The target is a DsrE family peroxiredoxin from the TACK group of archaea, or possibly one domain of that protein. The binder is a helical minibinder of 78 residues. All structures and effects described here are predictions from a structural model, plausible but not verified by measurement.

Target sequence: MADKIAFLATMPPADTPRISTMLGYALAALSMGFDVLIFWTLDGAHVVKKKVFEKLDKEIQSRFKQIMEMGGKMWLCSSAAATFNIKEDEVVEGVKIMGIASFYEYAADSKITLSW

Starting binder sequence: SNLSKAEIQAEIDKQMARIRELAKAFKATGMKSQAPFKALMKAIAELFRFIEEHGGPKLMMKVQRQVLDMMHRVLFEN

In silico complex, binder last:
């Protein structure tokens, strides 16, 4: 069973240095053979809205898609989606809506959990 | 949910105190031991399962911020 690294993504879309750095670490982890999960919650929920995502730097969009292509998981917090009225069809393709408790259950079995 | 708002908040306060103690225990290992880390994560998951059942999305988001703030203070401040 591959070791797991979980990322808690809380930064807003405008914080492009933090987004880019976190995605870089996630790509590195995948390249090293880790299973990777990124959980987009709090202000980070806005990053995975289609209309917001398409306006991000192309490097960020490319890293995001590459992570998913390499088997990385992208989850949008269900409570954030409900709070911000984000509908499933407004979310970037491949992103799954999942609960906060599910994230921490994943993190309990992960080797490393990082908050960004 | 058959719990009053006061009962929900009392249970949240109780579980938050437990999470705080588990975070202190994890820090005491130099944040290196897997068993205390797993216990801490499971306790946080249990709290959010409770809020899922008895509260709602706004309370989930509020408590999420509170947990992260408390964890930061315990793990990274004196």
């Amino acid at each position: 069973m591959a070791d797991k690294i979980a990322f808690l993504a809380t930064m807003p879309p405008a914080d492009t240095p933090r987004i880019s750095t976190m995605l870089g670490y996630a790509l590195a982890a995948l390249s090293m053979g880790f299973d990777v999960l990124i959980f987009w919650t709090l202000d980070g929920a806005h990053v995975v809205k289609k209309k917001v995502f398409e306006k991000l730097d192309k490097e960020i969009q490319s890293r995001f898609k590459q992570i998913m292509e390499m088997g990385g998981k992208m989850w949008l917090c269900s409570s954030a989606a409900a709070t911000f009225n984000i509908k499933e069809d407004e979310v970037v393709e491949g992103v799954k809506i999942m609960g906060i408790a599910s994230f921490y259950e994943y993190a309990a079995d992960s080797k490393i959990t990082l908050s960004w | 949910s058959n719990l009053s708002k006061a009962e929900i908040q009392a249970e949240i306060d109780k579980q938050m105190a437990r999470i705080r103690e588990l975070a202190k225990a994890f820090k005491a290992t130099g944040m290196k031991s897997q068993a205390p880390f797993k216990a801490l994560m499971k306790a946080i998951a249990e709290l959010f399962r409770f809020i899922e059942e008895h509260g709602g999305p706004k309370l989930m988001m509020k408590v999420q911020r509170q947990v992260l703030d408390m964890m930061h203070r315990v793990l990274f401040e004196n």

The site on the target spans a helical stretch from Ile100 to Asp109, another from Ser79 to Phe84, and nearby strand and loop residues including Leu8, Thr41, Leu42 and Thr113. Helix 2 of the starting binder lies along the first stretch, with Met41, Ile44, Ala45 and Phe48 gathered around target Tyr104. Binder helix 3 covers the second stretch and reaches target Leu42 and Leu8. Each mutant is built from the working design, the best so far, and compared with it. Substitutions always refer to the binder.

## Mutant 1: F37H, K58E

Predicted affinity with F37H and K58E: an improvement over the starting design. In binder helix 2, Phe37 only grazes target Ala107, Ser110 and Thr113, whereas His37 forms a hydrogen bond to Thr113. A polar ring plausibly suits this hydroxyl-bearing edge of the site better than a purely hydrophobic one. Position 58, in helix 3, just brushes target Thr83 as either Lys or Glu. The new bond is the likelier explanation, though the substitutions are not separated. Both enter the working design.

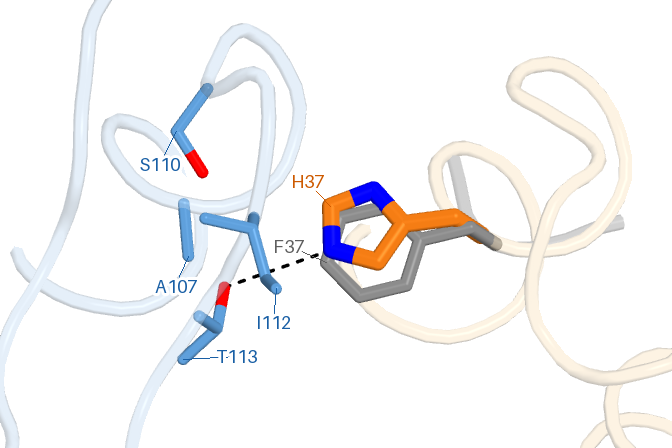
F37H beside target Ala107, Ser110, Ile112 and Thr113, with the old side chain gray, the new one orange and target residues blue. Dashes in these pictures mark polar contacts in a single prediction; a bond that most other predictions lack is treated as absent in the text.

## Mutant 2: K38N, K42R, P57S

With K38N, K42R and P57S, the binder is likely on par with the working design. In helix 2, Asn38 gives up the lysine's salt bridge to target Asp109 but hydrogen bonds to the backbone of Ala108, which may compensate. Arg42 stays as peripheral as Lys42. In helix 3, Ser57 keeps the proline's contact with target Ser79 and loses Ala82. None is retained.

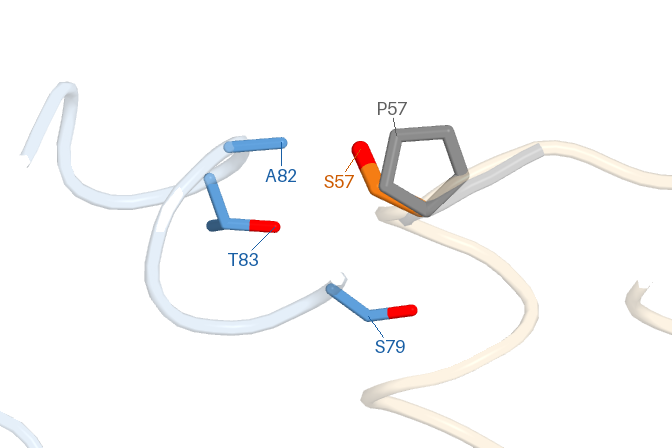
P57S near target Ser79, Ala82 and Thr83.

## Mutant 3: M60N

Introducing M60N raises the predicted affinity for the target. Met60, in binder helix 3, rests against target Ser79 and Ile100. The shorter Asn60 leaves Ile100 but hydrogen bonds to Ser79, supplying a polar partner that methionine could not. Nearby, binder Glu52 gains hydrogen bonds to the backbone of target Ile100 and Ala101, and binder Ala45 meets target Glu105. This substitution is made alone, so the gain is its own, probably through the Ser79 bond. Asn60 is carried forward.

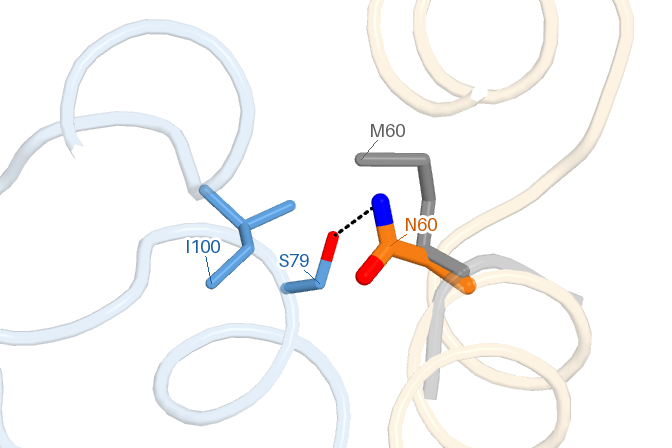
M60N beside target Ser79 and Ile100.

## Mutant 4: N60D, E77N

The N60D, E77N mutant should bind about as well as the working design. Asp60 has nearly the shape of Asn60 and preserves the hydrogen bond to target Ser79, suggesting that a short acceptor serves here, charged or not. Binder position 77, in the terminal loop, makes no lasting contact either way. The backbone bonds from binder Glu52 disappear at no evident cost. The working design keeps Asn60 and Glu77.

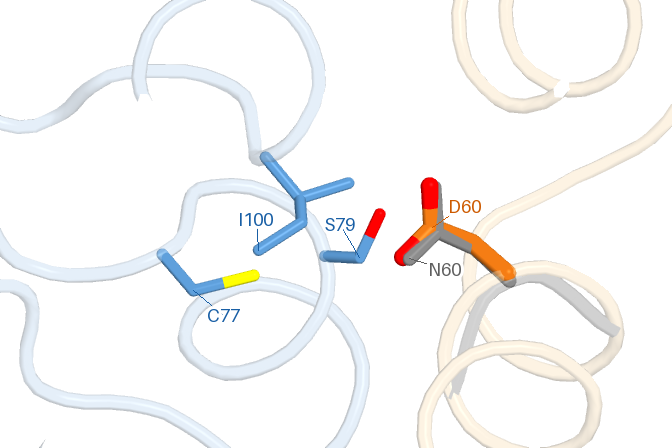
N60D among target Cys77, Ser79 and Ile100.

## Mutant 5: K42R, I44V

With K42R and I44V in place, computed binding is about the same as for the working design. Arg42, like the lysine, only skims target Ala108. Val44 is a carbon smaller than Ile44 but still lies against target Tyr104, so either branched hydrophobic side chain seems adequate. Neither substitution is kept.

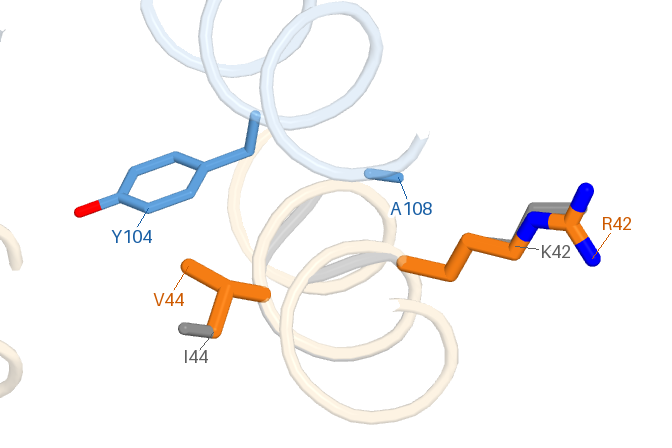
I44V and K42R with target Tyr104 and Ala108.

## Mutant 6: E77M

Predicted affinity with E77M: no real departure from the working design. Neither Glu nor Met at this binder loop position holds a contact with the target, so the added hydrophobic surface has nothing there to cover. Glu77 stays.

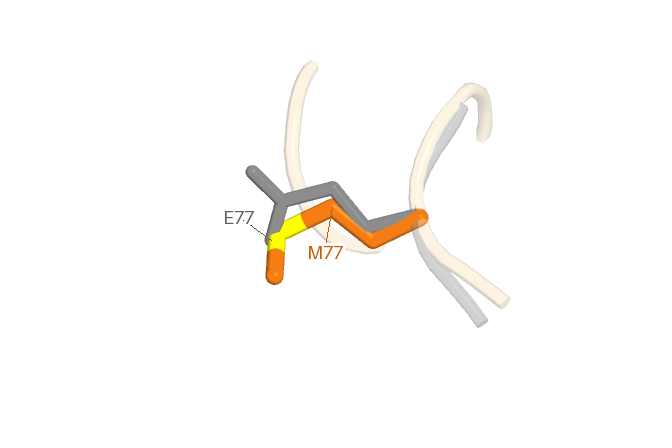
E77M, with no target residue close enough to draw.

## Mutant 7: H37Q, Q64Y, R65F

With H37Q, Q64Y and R65F, binding is likely far looser than for the working design. The model cannot place this mutant reliably, so only the old contacts are known. His37 bonds to target Thr113, Gln64 bonds to target Thr41 while lying against Leu42 and Ile100, and Arg65 also leans on Leu42. Adjacent aromatic rings in helix 3 may crowd the surface around Leu42, but no one substitution can be blamed. The mutant is dropped.

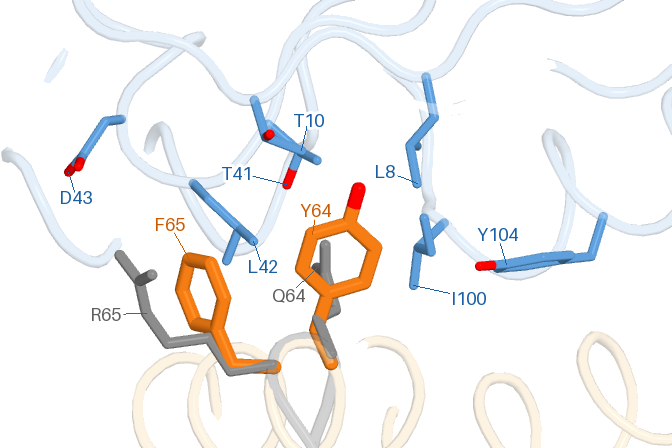
Q64Y and R65F laid onto the earlier design's pose, near target Thr41, Leu42, Asp43 and Ile100.

## Mutant 8: H37K, A45V, F48Y

Introducing H37K, A45V and F48Y lowers the predicted affinity. Lys37 trades the histidine's bond to target Thr113 for bonds to the backbone of Ala107 and Ser110. Val45 still meets target Tyr104 and Glu105, and Tyr48 still covers Ile100, Ala101 and Tyr104. However, binder Lys38 loses its packing against target Ala108, and binder Glu52 loses its backbone bonds. Extra bulk at 45 and 48 may unseat helix 2 a little, or the Thr113 bond may be missed. The working design stands.

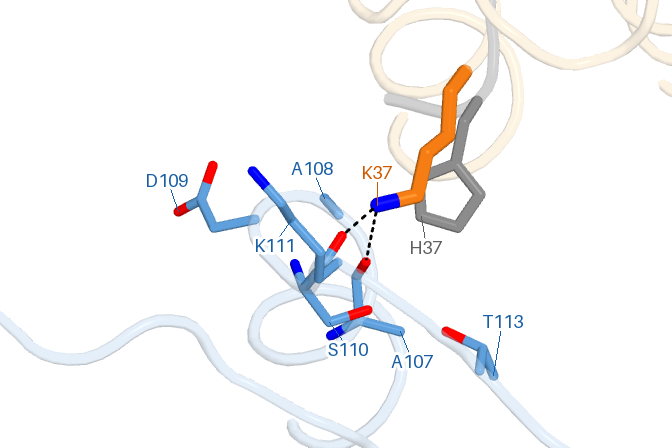
H37K near target Ala107, Ser110 and Thr113.

## Mutant 9: M61L, R65L

The M61L, R65L mutant should bind far less tightly than the working design, and it yields no dependable pose. Met61 ordinarily reaches among target Leu42, Ser79, Ala80 and Phe84, with binder Arg65 alongside on Leu42. Leucine is hydrophobic too, but it is shorter and branched, and may not follow the path of a flexible methionine. Losing Arg65 could matter just as much. Both original residues stay.

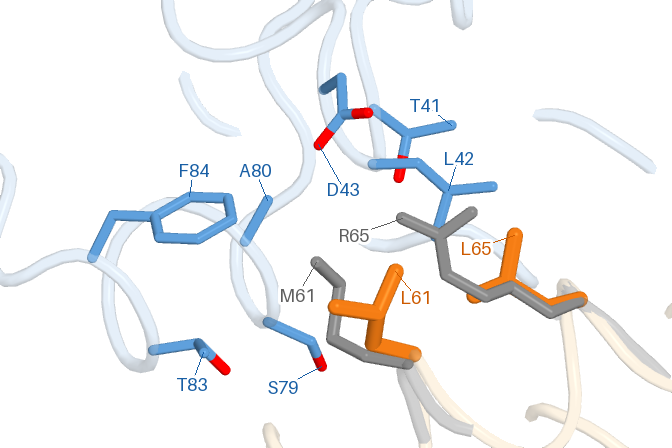
M61L and R65L laid onto the earlier design's pose, around target Leu42, Ser79, Ala80 and Phe84.

## Mutant 10: F26W, D69E, F76H

With F26W, D69E and F76H in place, predicted binding is stronger than for the working design. Position 26 lies in binder helix 1 and the others in helix 3, and none has a steady target contact before or after. The contacts therefore do not explain the gain. An effect on the binder's own helical bundle is possible but unconfirmed. All three join the working design.

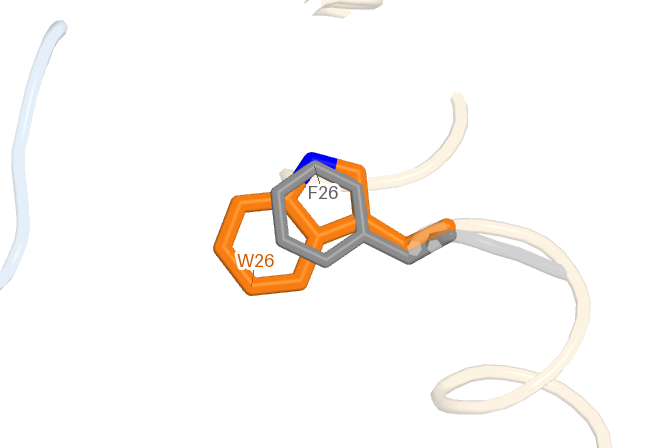
F26W, with no target residue within drawing range.

## Mutant 11: D13R, Q64M, L68H

Predicted affinity with D13R, Q64M and L68H: level with the working design. Met64 forfeits the glutamine's hydrogen bond to target Thr41 but adds Leu8 and Tyr104 to its contacts with Leu42 and Ile100. His68 lies against target Thr10 and Leu42, where Leu68 met Leu8. Arg13, in helix 1, stays clear of the target. Elsewhere, binder Phe48 loses target Tyr104 and binder His37 gains a bond to the Thr113 backbone. Gains and losses appear to cancel, and nothing is kept.

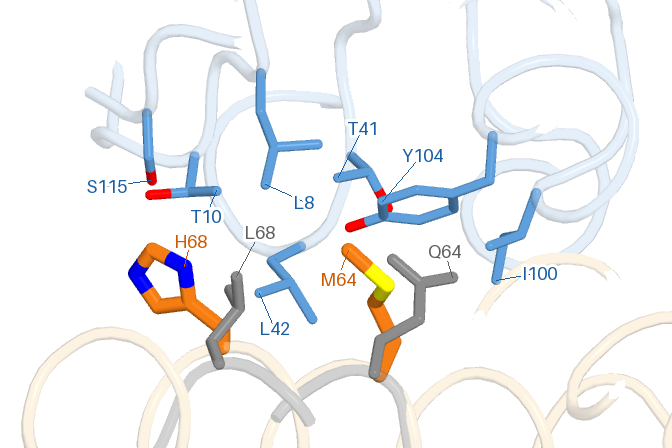
Q64M and L68H among target Leu8, Thr10, Thr41, Leu42, Ile100 and Tyr104.

## Mutant 12: M41R, L68Y

With M41R and L68Y, the binder is likely much looser than the working design, and its position on the target is uncertain. Binder Met41 normally fills a largely nonpolar patch formed by target Tyr104, Ala107, Ala108 and Thr113, where an arginine's charge would probably be costly to bury. Tyr68 may also be too large for the space near target Leu8, although the smaller His was accommodated in mutant 11. Neither is adopted.

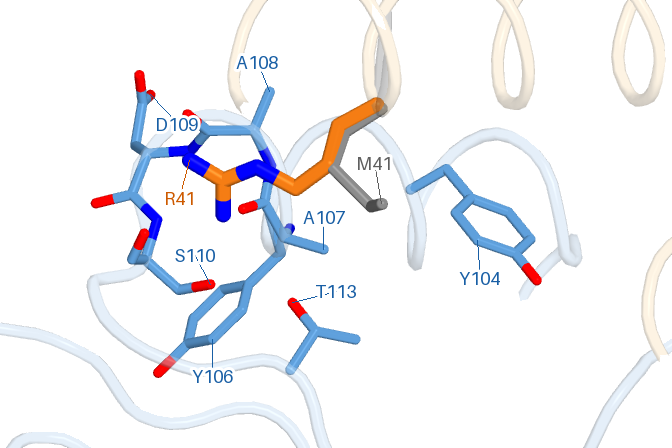
M41R laid onto the earlier design's pose, facing target Tyr104, Ala107, Ala108 and Thr113.

## Mutant 13: E52V

Introducing E52V leaves the predicted affinity about unchanged. Valine cannot make the hydrogen bonds that Glu52, in binder helix 2, forms with the backbone of target Ile100 and Ala101, and it holds no other contact. As in mutant 4, those bonds look dispensable. Binder Ala45 picks up target Ala101, while the bond from binder His37 to target Thr113 lapses, a caution against resting too much on that bond alone. Glu52 remains.

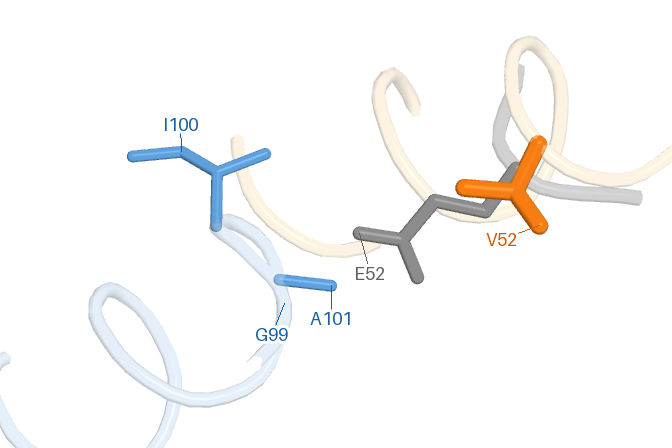
E52V near target Gly99, Ile100 and Ala101.

## Mutant 14: H37A, K38I, E58P

The H37A, K38I, E58P mutant should bind less tightly than the working design. Ala37 cannot hydrogen bond to target Thr113. Ile38 loses the salt bridge to target Asp109 and only grazes Ala108, without the substitute bond that Asn38 offered. Pro58 remains marginal at target Thr83. Stripping polar groups from this end of helix 2 is a plausible cause, and a new bond from binder Arg49 to target Ser102 does not make up for it. The mutant is set aside.

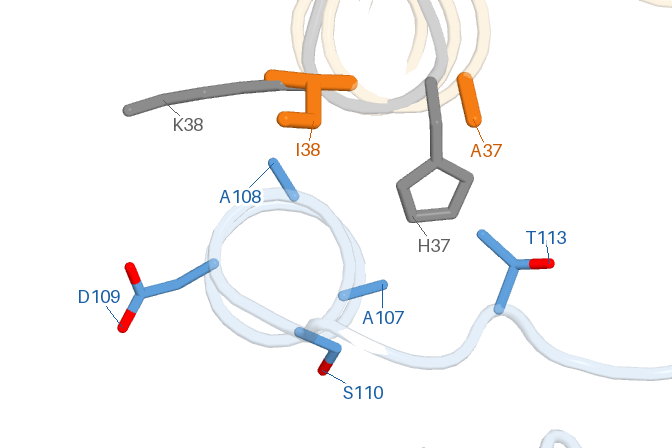
H37A and K38I beside target Ala108, Asp109 and Thr113.

## Mutant 15: I44T, A45V, E52K

With I44T, A45V and E52K in place, modelled binding is weaker than for the working design. Thr44 still touches target Tyr104 but brings a hydroxyl to a contact that nonpolar Ile and Val both served. Val45 adds target Glu105 to its contact with Tyr104 and, as in mutant 8, accompanies a decline. Lys52 loses the glutamate's backbone bonds, which alone seemed harmless with Val52. Poorer fit around Tyr104 is a reasonable inference, though the new positive charge may contribute. None is carried forward.

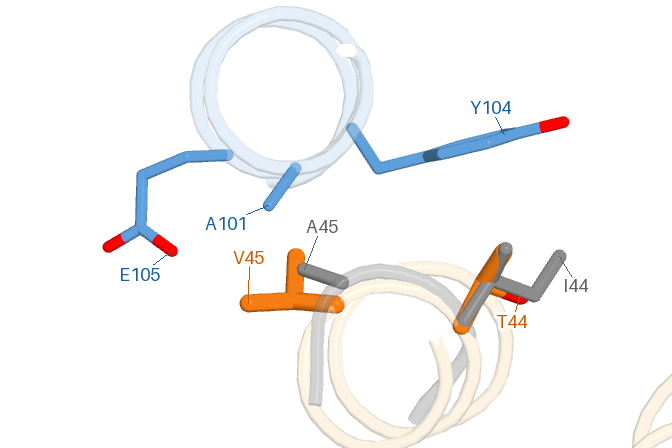
A45V and I44T against target Ala101, Tyr104 and Glu105.

## Mutant 16: I44V, P57Y, M61V

Predicted affinity with I44V, P57Y and M61V: a steep decline from the working design, with no trustworthy pose. Val44 was tolerated in mutant 5, which points toward helix 3. There, Tyr57 puts a large ring where a compact proline sits against target Ser79 and Ala82, and Val61 probably lacks the methionine's reach toward target Leu42 and Phe84. Either could account for the loss. The working design is unchanged.

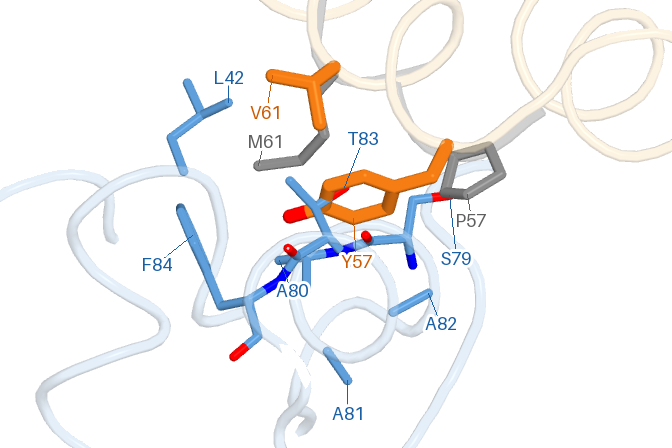
M61V and P57Y laid onto the earlier design's pose, near target Leu42, Ser79, Ala82 and Phe84.

## Mutant 17: I44T, A45I, F48W

With I44T, A45I and F48W, binding is likely far looser than for the working design. All three still contact target Tyr104, with Ile45 also meeting Glu105 and Trp48 covering Ile100 and Ala101 as before. Further along helix 2, though, His37 loses its bond to target Thr113, and Lys38 lets go of target Ala108 and Asp109. The larger side chains at 45 and 48 may prop the helix away from the surface, with polar Thr44 possibly adding to the cost. All are discarded.

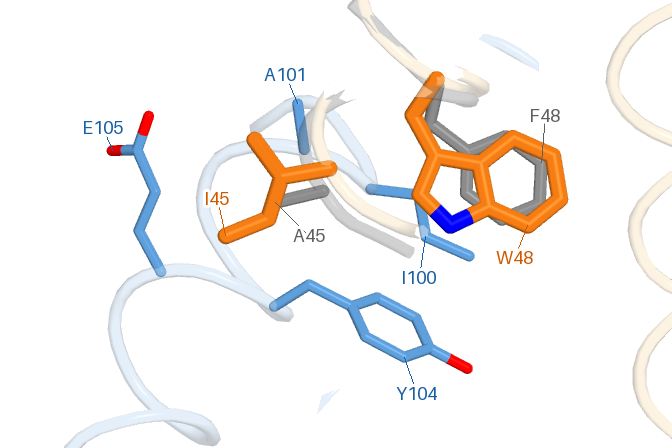
F48W and A45I against target Ile100, Ala101, Tyr104 and Glu105.

## Mutant 18: H37F, K42R, Q64M

Introducing H37F, K42R and Q64M sharply lowers the predicted affinity. Phe37 again only grazes the target, with no bond to Thr113. Met64 spreads over target Leu8, Leu42, Ile100 and Tyr104 but cannot bond to Thr41. Arg42 gains a salt bridge to target Asp109, while binder Met61 loses target Phe84. Since K42R and Q64M each appeared in neutral mutants, removing His37 is the leading suspect, perhaps made worse by losing the Thr41 bond at the same time. None is retained.

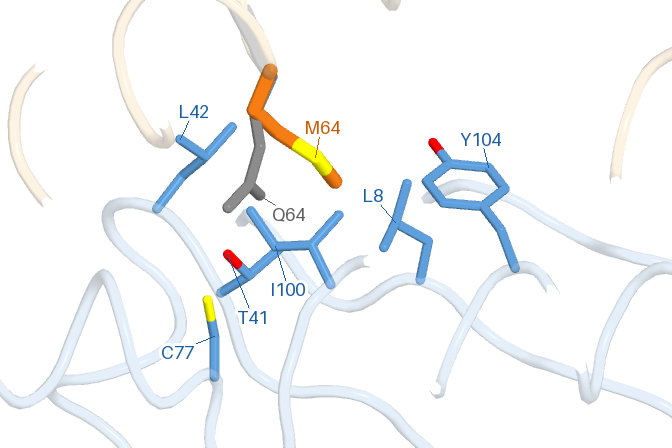
Q64M among target Leu8, Thr41, Leu42, Ile100 and Tyr104.

## The final design

The best design overall is mutant 10, which carries F26W, F37H, K58E, M60N, D69E and F76H. Its interface is modelled with confidence, and it is predicted to bind far better than the starting design.

Final binder sequence: SNLSKAEIQAEIDKQMARIRELAKAWKATGMKSQAPHKALMKAIAELFRFIEEHGGPELNMKVQRQVLEMMHRVLHEN

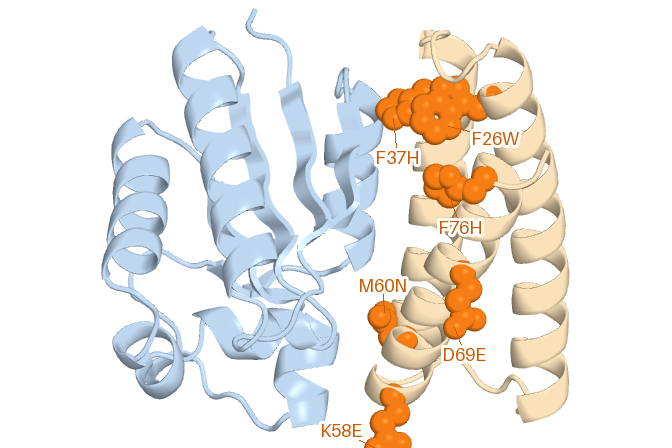
The final complex, with the target pale blue, the binder pale orange and the side chains that differ from the start shown as orange spheres.

## What this target wants from a binder

The predictions favor a close-fitting hydrophobic face on binder helix 2 around target Tyr104: Met at 41, Ile or Val at 44, a small Ala at 45 and Phe at 48. On helix 3, they favor a compact residue at 57, the long, flexible Met61 reaching target Leu42 and Phe84, Arg65 beside Leu42, and a medium-sized side chain such as Leu at 68.

They also favor polar partners for the target's hydroxyl groups. The clearest case is Asn, or Asp, at binder position 60 for target Ser79. His37 is preferred near target Thr113, as every mutant replacing it fares worse. Gln64 pairs with target Thr41, although Met can be tolerated there, and binder position 38 does best with a polar group near target Ala108 and Asp109. Binder positions 42, 52 and 77 appear more forgiving.

The modelled losses argue against a charge at binder position 41, a hydroxyl at 44, extra bulk at 45 or 48, large aromatics at 57, 64, 65 or 68, and shorter branched residues at 61. Each of these warnings comes from combined substitutions, so it marks a likely risk rather than an isolated cause.